# Side-chain swaps in a nanobody against PEB1C

Target, the probable bacterial ABC transporter ATP-binding protein PEB1C: MIEVKNLYKNYGNVIVLNNISVDINKGDVVAIIGPSGGGKSTFLRCLNLLETPTSGHIKMGGIDILDPKTNINKVRQKASMVFQHFNLFANKTVLQNLTLAPLYLKLYSSKDECMEKAHKLLEKVGLKDKADVLPHKLSGGQKQRIAIARSLCMNPDVILFDEPTSALDPEMVGEVLGMINEVATEGITMLVVTHEMGFAKNVATRVFFMDQGHIAQDESPEIIFTQPKSDRLKEFLNKVLNH

Starting nanobody: QVQLVESGGALVQPGGSLRLSCAASGFTFSKAFMRWYRQAPGKEREWVAAINDLGNAATYEDSVKGRFTISRDDARNTVYLQMNSLKPEDTAVYYCAAVPLGLFLLEELESDYLHWGQGTQVTVSS

This is the structural model for those sequences.
Amino acid sequence: MIEVKNLYKNYGNVIVLNNISVDINKGDVVAIIGPSGGGKSTFLRCLNLLETPTSGHIKMGGIDILDPKTNINKVRQKASMVFQHFNLFANKTVLQNLTLAPLYLKLYSSKDECMEKAHKLLEKVGLKDKADVLPHKLSGGQKQRIAIARSLCMNPDVILFDEPTSALDPEMVGEVLGMINEVATEGITMLVVTHEMGFAKNVATRVFFMDQGHIAQDESPEIIFTQPKSDRLKEFLNKVLNH
Amino acid sequence: QVQLVESGGALVQPGGSLRLSCAASGFTFSKAFMRWYRQAPGKEREWVAAINDLGNAATYEDSVKGRFTISRDDARNTVYLQMNSLKPEDTAVYYCAAVPLGLFLLEELESDYLHWGQGTQVTVSS
Repeated sequence: MIEVKNLYKNYGNVIVLNNISVDINKGDVVAIIGPSGGGKSTFLRCLNLLETPTSGHIKMGGIDILDPKTNINKVRQKASMVFQHFNLFANKTVLQNLTLAPLYLKLYSSKDECMEKAHKLLEKVGLKDKADVLPHKLSGGQKQRIAIARSLCMNPDVILFDEPTSALDPEMVGEVLGMINEVATEGITMLVVTHEMGFAKNVATRVFFMDQGHIAQDESPEIIFTQPKSDRLKEFLNKVLNH
Repeated sequence: QVQLVESGGALVQPGGSLRLSCAASGFTFSKAFMRWYRQAPGKEREWVAAINDLGNAATYEDSVKGRFTISRDDARNTVYLQMNSLKPEDTAVYYCAAVPLGLFLLEELESDYLHWGQGTQVTVSS
């Protein structure tokens, strides 16, 4: 589904991504863990062109997304992102946040079909009664569930989650993680940058330990959490699990 | 407001060279892909060349590959098209286009995806 070859990203003299090569398969649920500043969010943002890599290749469905002629709207339709701070349009209703992009991109055969899909997605996330409100009337947990519904309305090939629970009050984290788990059990491919080790252990199918701009380990959750191979991963796990 | 101003178009003999310039304003130039298009009389506008926001990858339409070079100068907010070995078939109005990279998908809908300049006339005749 996604092929990444020799991916580099620099900001001036600072190397943030250093020679990443990895394949992500349909149905993979990847948890990306590791120390702060290890390149996790930058890697995720390269996959939908929020950041342009310095060099390397990214193919999605055989299409080189880094070609300067690439249709960026098509890339971002296929690789939809859920942000830490939601990034909902503040001046648009919940329903408008879900439907604006699919309507402009003509992803559905009619406006009515798009609206029906959006209402079903709102019901799925438990917010059917919020269709006509503005985002400022929502809790952080509700905003994030709307952001997930917005991504699903795009019929994406992969959903990219950039620390989806880090800005939430603790009582709301479970709701959002539960929604992400439900989406994962439906077979949707996803990459999740997270510090929630419960998700990485119990929901993910692959875990990337990213450190110093590398994917230092790419293993099953069982291997990562019960048989960590490197001292760096052991040290990281001791800090986050004993905290 | 996005503004793109092309210049450098001229009448030139076959085999000659020209350098087109496109001065840009009203957006973050360093966070945009830039493209050149051309439109010959009676024909639809066609893509010629594209360059990414970093300036380190470029691609070309097959008929201009090896003859045309796209480049950018972020300090001057300017994209260039160096055209060598010009042929009568290259006669057209040349347009600069910008594809700004936004945070949200909708910032760059296809109808607003490309911002266009006014064009500059290149004529290649003996």

Numbering runs sequentially along each chain, not by an antibody scheme. All structures and outcomes here are computed predictions, and none comes from an assay.

The site has two parts. The binder's CDR1, CDR2 and framework W47 meet the target's loops around T52 and P68. CDR3 covers a largely helical surface, where target I72, F89, L100 and Y104 offer nonpolar contact and target R76 offers a positive charge.

## Round 1

The swaps are N52->I and G102->S. Binder N52, in CDR2, rests against target P68, and the backbone of G102, in CDR3, hydrogen-bonds to target R76.

Predicted affinity falls sharply, and the starting design stays. The variant has no reliable placement on the target, so there are no new contacts to read, and either swap could be responsible.

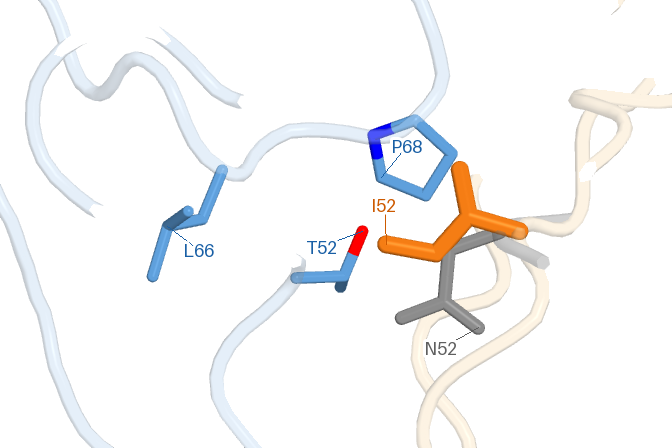
N52->I laid onto the earlier pose near target T52, L66 and P68, with the old side chain gray, the new one orange and target residues blue. Throughout, dashed lines are the polar contacts of just the one model drawn; only those that persist from model to model count as bonds in the text.

## Round 2

N52->L alone replaces the binder's amide beside target P68.

The variant is predicted to bind worse and is set aside. Its pose is uncertain, but leucine is close to asparagine in size, so the loss of polarity may be what matters.

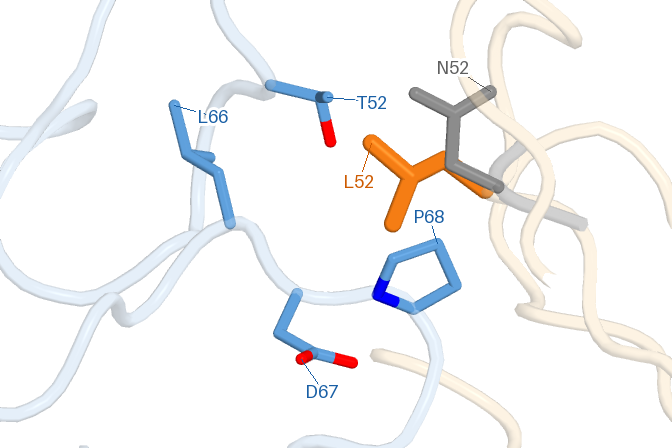
N52->L with target T52, L66, D67 and P68.

## Round 3

N52->D comes with L105->I. Binder N52 touches target P68, while binder L105 lies against target N73, M154 and the target's own L105.

The pair comes out far behind the start in the prediction. No dependable contacts emerge. The added charge or isoleucine's branching near the backbone could be the cause.

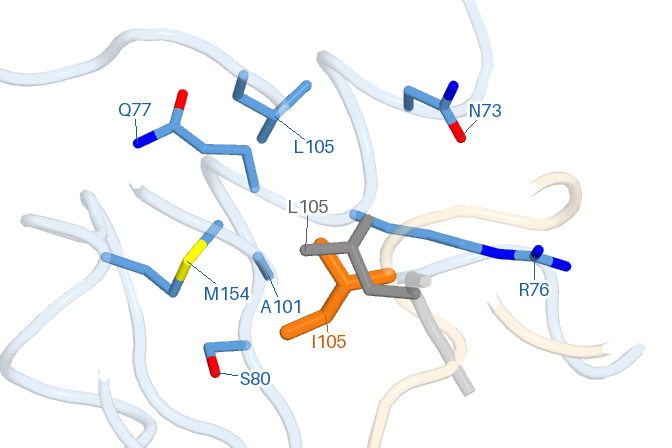
Binder L105->I among target N73, R76, Q77, L105 and M154.

## Round 4

CDR1 takes two swaps, K31->Y and F33->H. K31 only grazes target L50 and E51, while F33 sits against target P68 and I72.

The change is computed to be strongly unfavorable and is dropped. The binding geometry is unresolved. Histidine may be too polar for this nonpolar patch, though the lost lysine could also contribute.

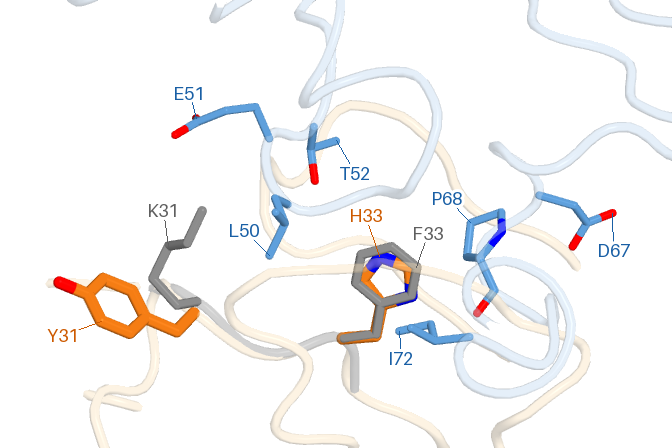
K31->Y and F33->H laid onto the earlier pose, with target L50, E51, P68 and I72.

## Round 5

G102->Y and E110->Y put two aromatic rings into CDR3. G102 bonds to target R76 through its backbone, and E110 has no lasting contact with the target.

This variant underperforms the start in silico. With no trustworthy pose, the cause stays open. One possibility is that the loop needs glycine's flexibility near target R76.

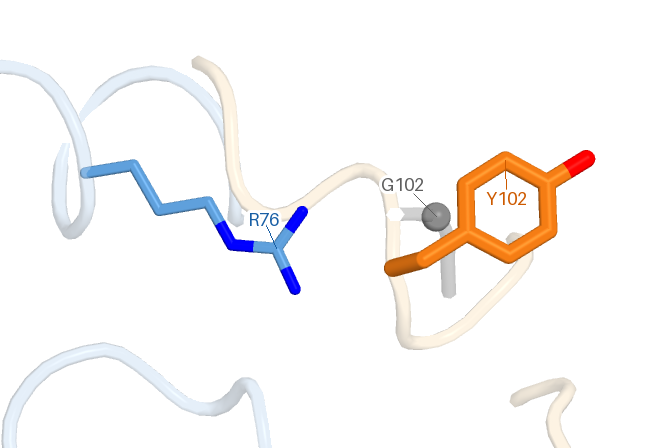
G102->Y laid onto the earlier pose beside target R76.

## Round 6

N52->W and G102->D replace the binder residues that meet target P68 and R76, respectively.

The design is predicted to bind much worse than the start, and it cannot be placed with confidence. Tryptophan may crowd target P68, or aspartate may restrict the CDR3 backbone. Any attraction to target R76 does not appear to compensate.

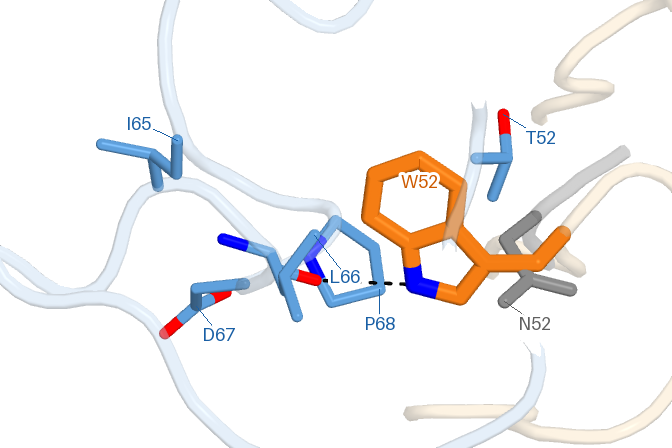
N52->W with target T52, I65, L66, D67 and P68.

## Round 7

The swaps are D53->E and L101->V. Binder D53 touches and hydrogen-bonds to target T52, and binder L101 leans on target I72.

Predicted affinity falls steeply, leaving the start as the best design so far. No clear pose results. Both swaps preserve chemistry while altering length, which suggests that reach matters at one position or both.

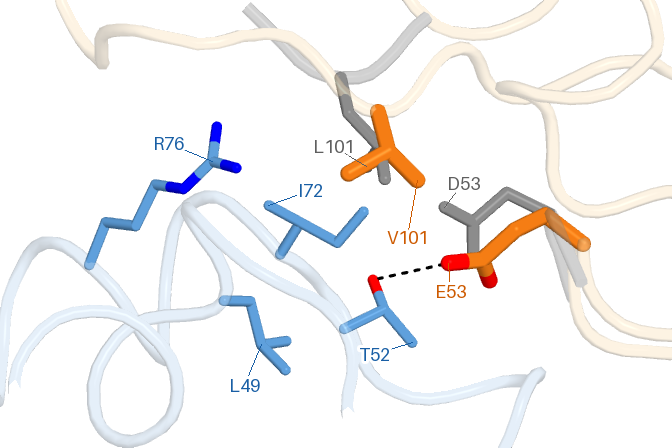
L101->V and D53->E with target L49, T52, I72 and R76.

## Round 8

F104->G removes a CDR3 ring that lies against target N87.

The variant is predicted to bind better and becomes the best design so far. G104 makes no persistent contact, but binder L109 gains one with target F89. Less bulk or a freer backbone may let the loop settle more comfortably on the nonpolar surface.

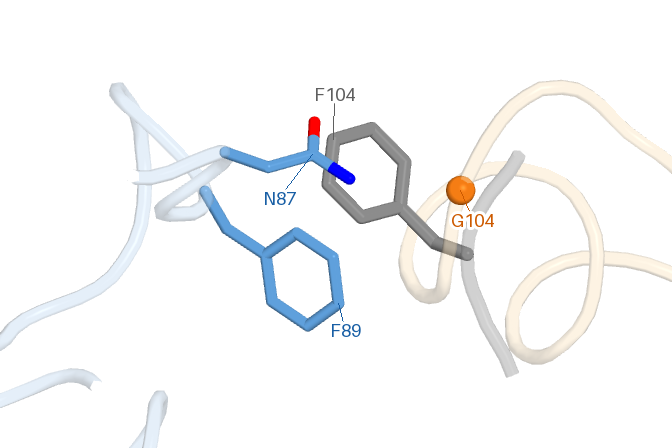
F104->G with target N87 and F89.

## Round 9

With G104 carried forward, the swaps are N52->I and A57->R. Both original CDR2 residues touch target P68.

The pair is computed to be highly unfavorable and is discarded. Its interface is undetermined. Arginine may be too large for alanine's place, but its effect cannot be separated from that of the isoleucine.

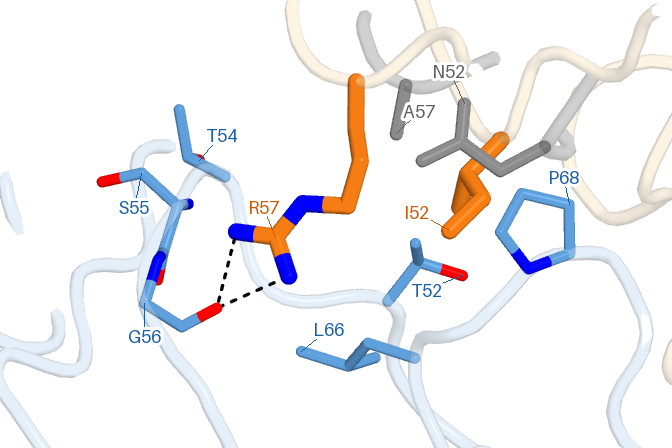
A57->R and N52->I near target T52, T54, L66 and P68.

## Round 10

N52->I now appears by itself, again changing a contact with target P68.

It comes out far behind the best design so far in the prediction, with no credible pose. This swap alone could therefore account for the losses in rounds 1 and 9. Every replacement of binder N52 has accompanied a loss, which suggests that a compact, neutral, polar side chain suits this position.

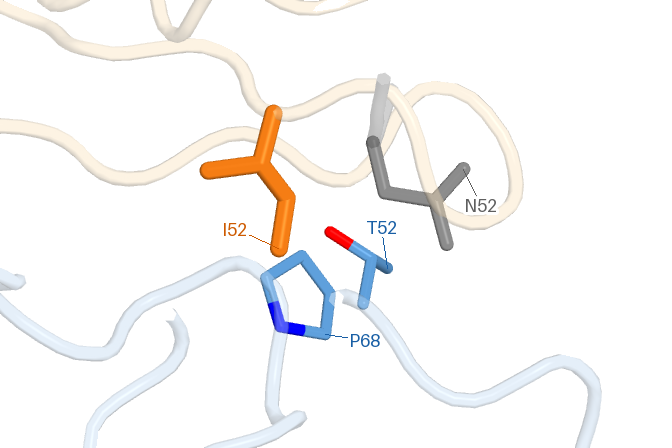
N52->I beside target T52 and P68.

## Round 11

K31->W is paired with L54->N. Binder K31 brushes target L50 and E51, and binder L54 rests on target T52.

The variant underperforms by a wide margin in silico and is not kept. Its placement is unreliable. Losing either the positive charge near target E51 or the nonpolar cover over target T52 could be costly.

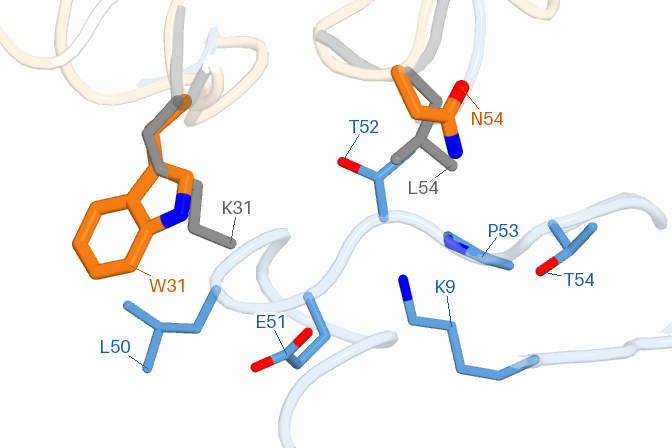
K31->W and L54->N laid onto the earlier pose, with target K9, L50, E51 and T52.

## Round 12

The swaps are N56->D and L106->F. Binder N56 hydrogen-bonds to the backbone of target T54, and binder L106 contacts target F89.

The design is predicted to bind far worse, so neither swap stays. No firm geometry is available. Aspartate lacks the amide's hydrogen-bond donor and phenylalanine needs more room than leucine, so either is a plausible cause.

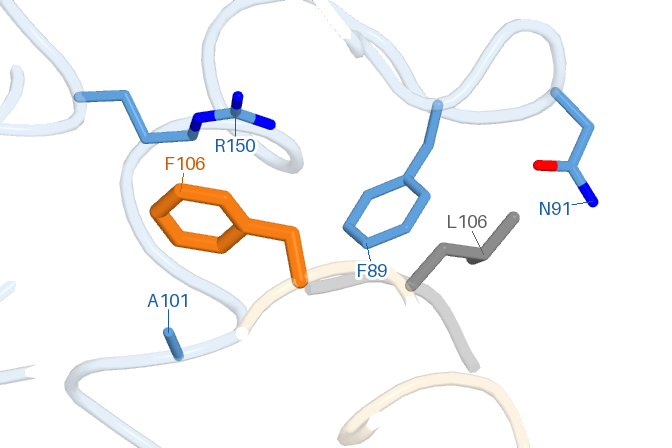
L106->F with target F89, N91, A101 and R150.

## Round 13

L101->D and L106->Q make two CDR3 leucines polar. In the best design so far, L101 touches target I72 and bonds through its backbone to target R76, while L106 meets target F89.

Predicted affinity falls a long way, and both leucines are retained. The variant's contacts cannot be assigned, but polar groups are probably poor partners for these hydrophobic target residues.

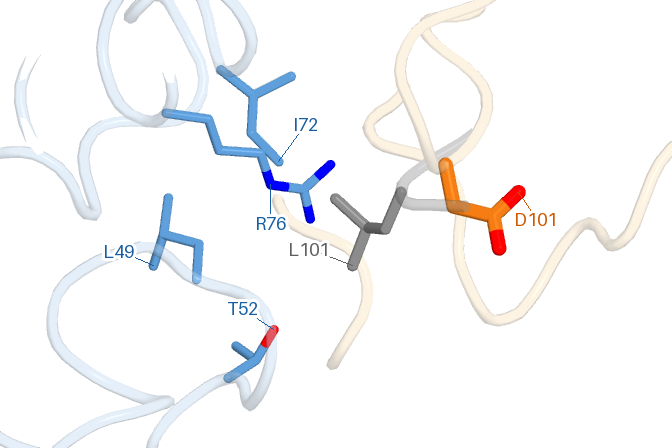
L101->D with target L49, T52, I72 and R76.

## Round 14

K31->F alone changes the binder lysine that lightly touches target L50 and E51.

The swap is computed to be very unfavorable and is left out. The pose is uncertain, and the lysine's faint contacts do not explain so large a loss. All three aromatic replacements remove a positive charge near target E51, so electrostatics may be involved.

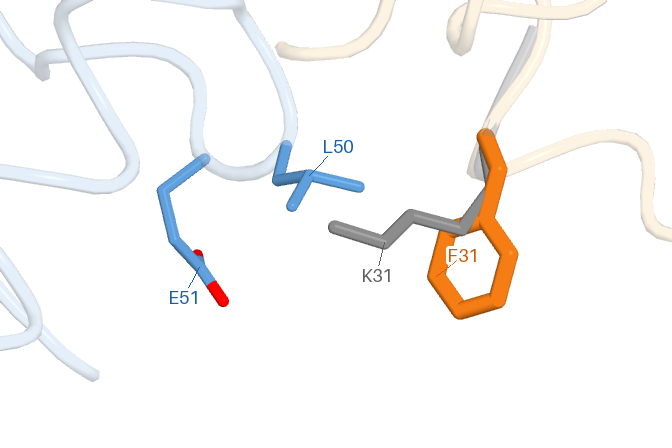
K31->F laid onto the earlier pose beside target L50 and E51.

## Round 15

The swaps are F33->W and E110->L. Binder F33 lies against target P68 and I72, while binder E110 has no consistent partner on the target.

Predicted affinity rises sharply, and both swaps are kept. W33 holds the old contacts and also reaches target L49 and T70. L110 nestles against target F89, L100, A101 and Y104, with a backbone hydrogen bond to Y104.

Elsewhere, binder L105, L106 and E107 gain contacts with target N87, R150 and F89, respectively. Binder T59 leaves target P68, and binder L109 leaves target F89. Fuller nonpolar burial in both parts of the site likely explains the gain, though neither swap can be credited alone.

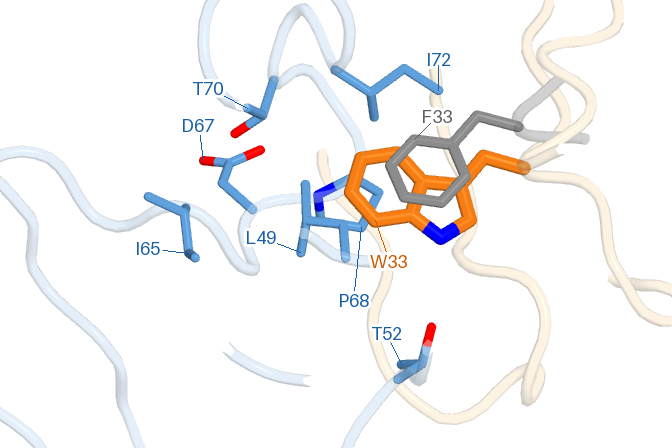
F33->W with target L49, P68, T70 and I72.

## The final design

The best design overall comes from round 15: QVQLVESGGALVQPGGSLRLSCAASGFTFSKAWMRWYRQAPGKEREWVAAINDLGNAATYEDSVKGRFTISRDDARNTVYLQMNSLKPEDTAVYYCAAVPLGLGLLEELLSDYLHWGQGTQVTVSS

It carries F33->W, F104->G and E110->L. Its interface is modelled with confidence, and it is predicted to bind far better than the start.

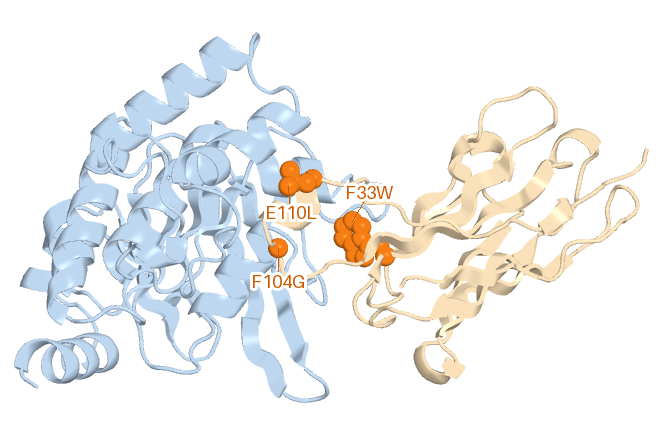
The whole final complex, with the target pale blue, the binder pale orange and side chains that differ from the start as orange spheres.

## What this target wants from a binder

The predictions favor nonpolar cover on two patches. Around target P68 and I72, the binder supplies a large aromatic, W33, supported by small A50 and A57 and aliphatic V99 and L101. Around target F89 and A101, it supplies leucines at 106 and 110. Glycine is preferred to phenylalanine at binder 104, even though the ring makes a contact.

Polar partners complete the modelled interface. Binder K31 and E108 form salt bridges with target E51 and R76, respectively. Hydrogen bonds join binder R35 to the backbone of target K69 and T70, binder D53 to target T52, and binder N56 to the backbone of target T54.

The clearest things to avoid are a branched hydrophobic residue in place of binder N52 and phenylalanine in place of K31. With less certainty, because those swaps come in pairs, the predictions also favor keeping binder D53, L54, N56 and G102, and avoiding polar replacements at 33, 101 and 106.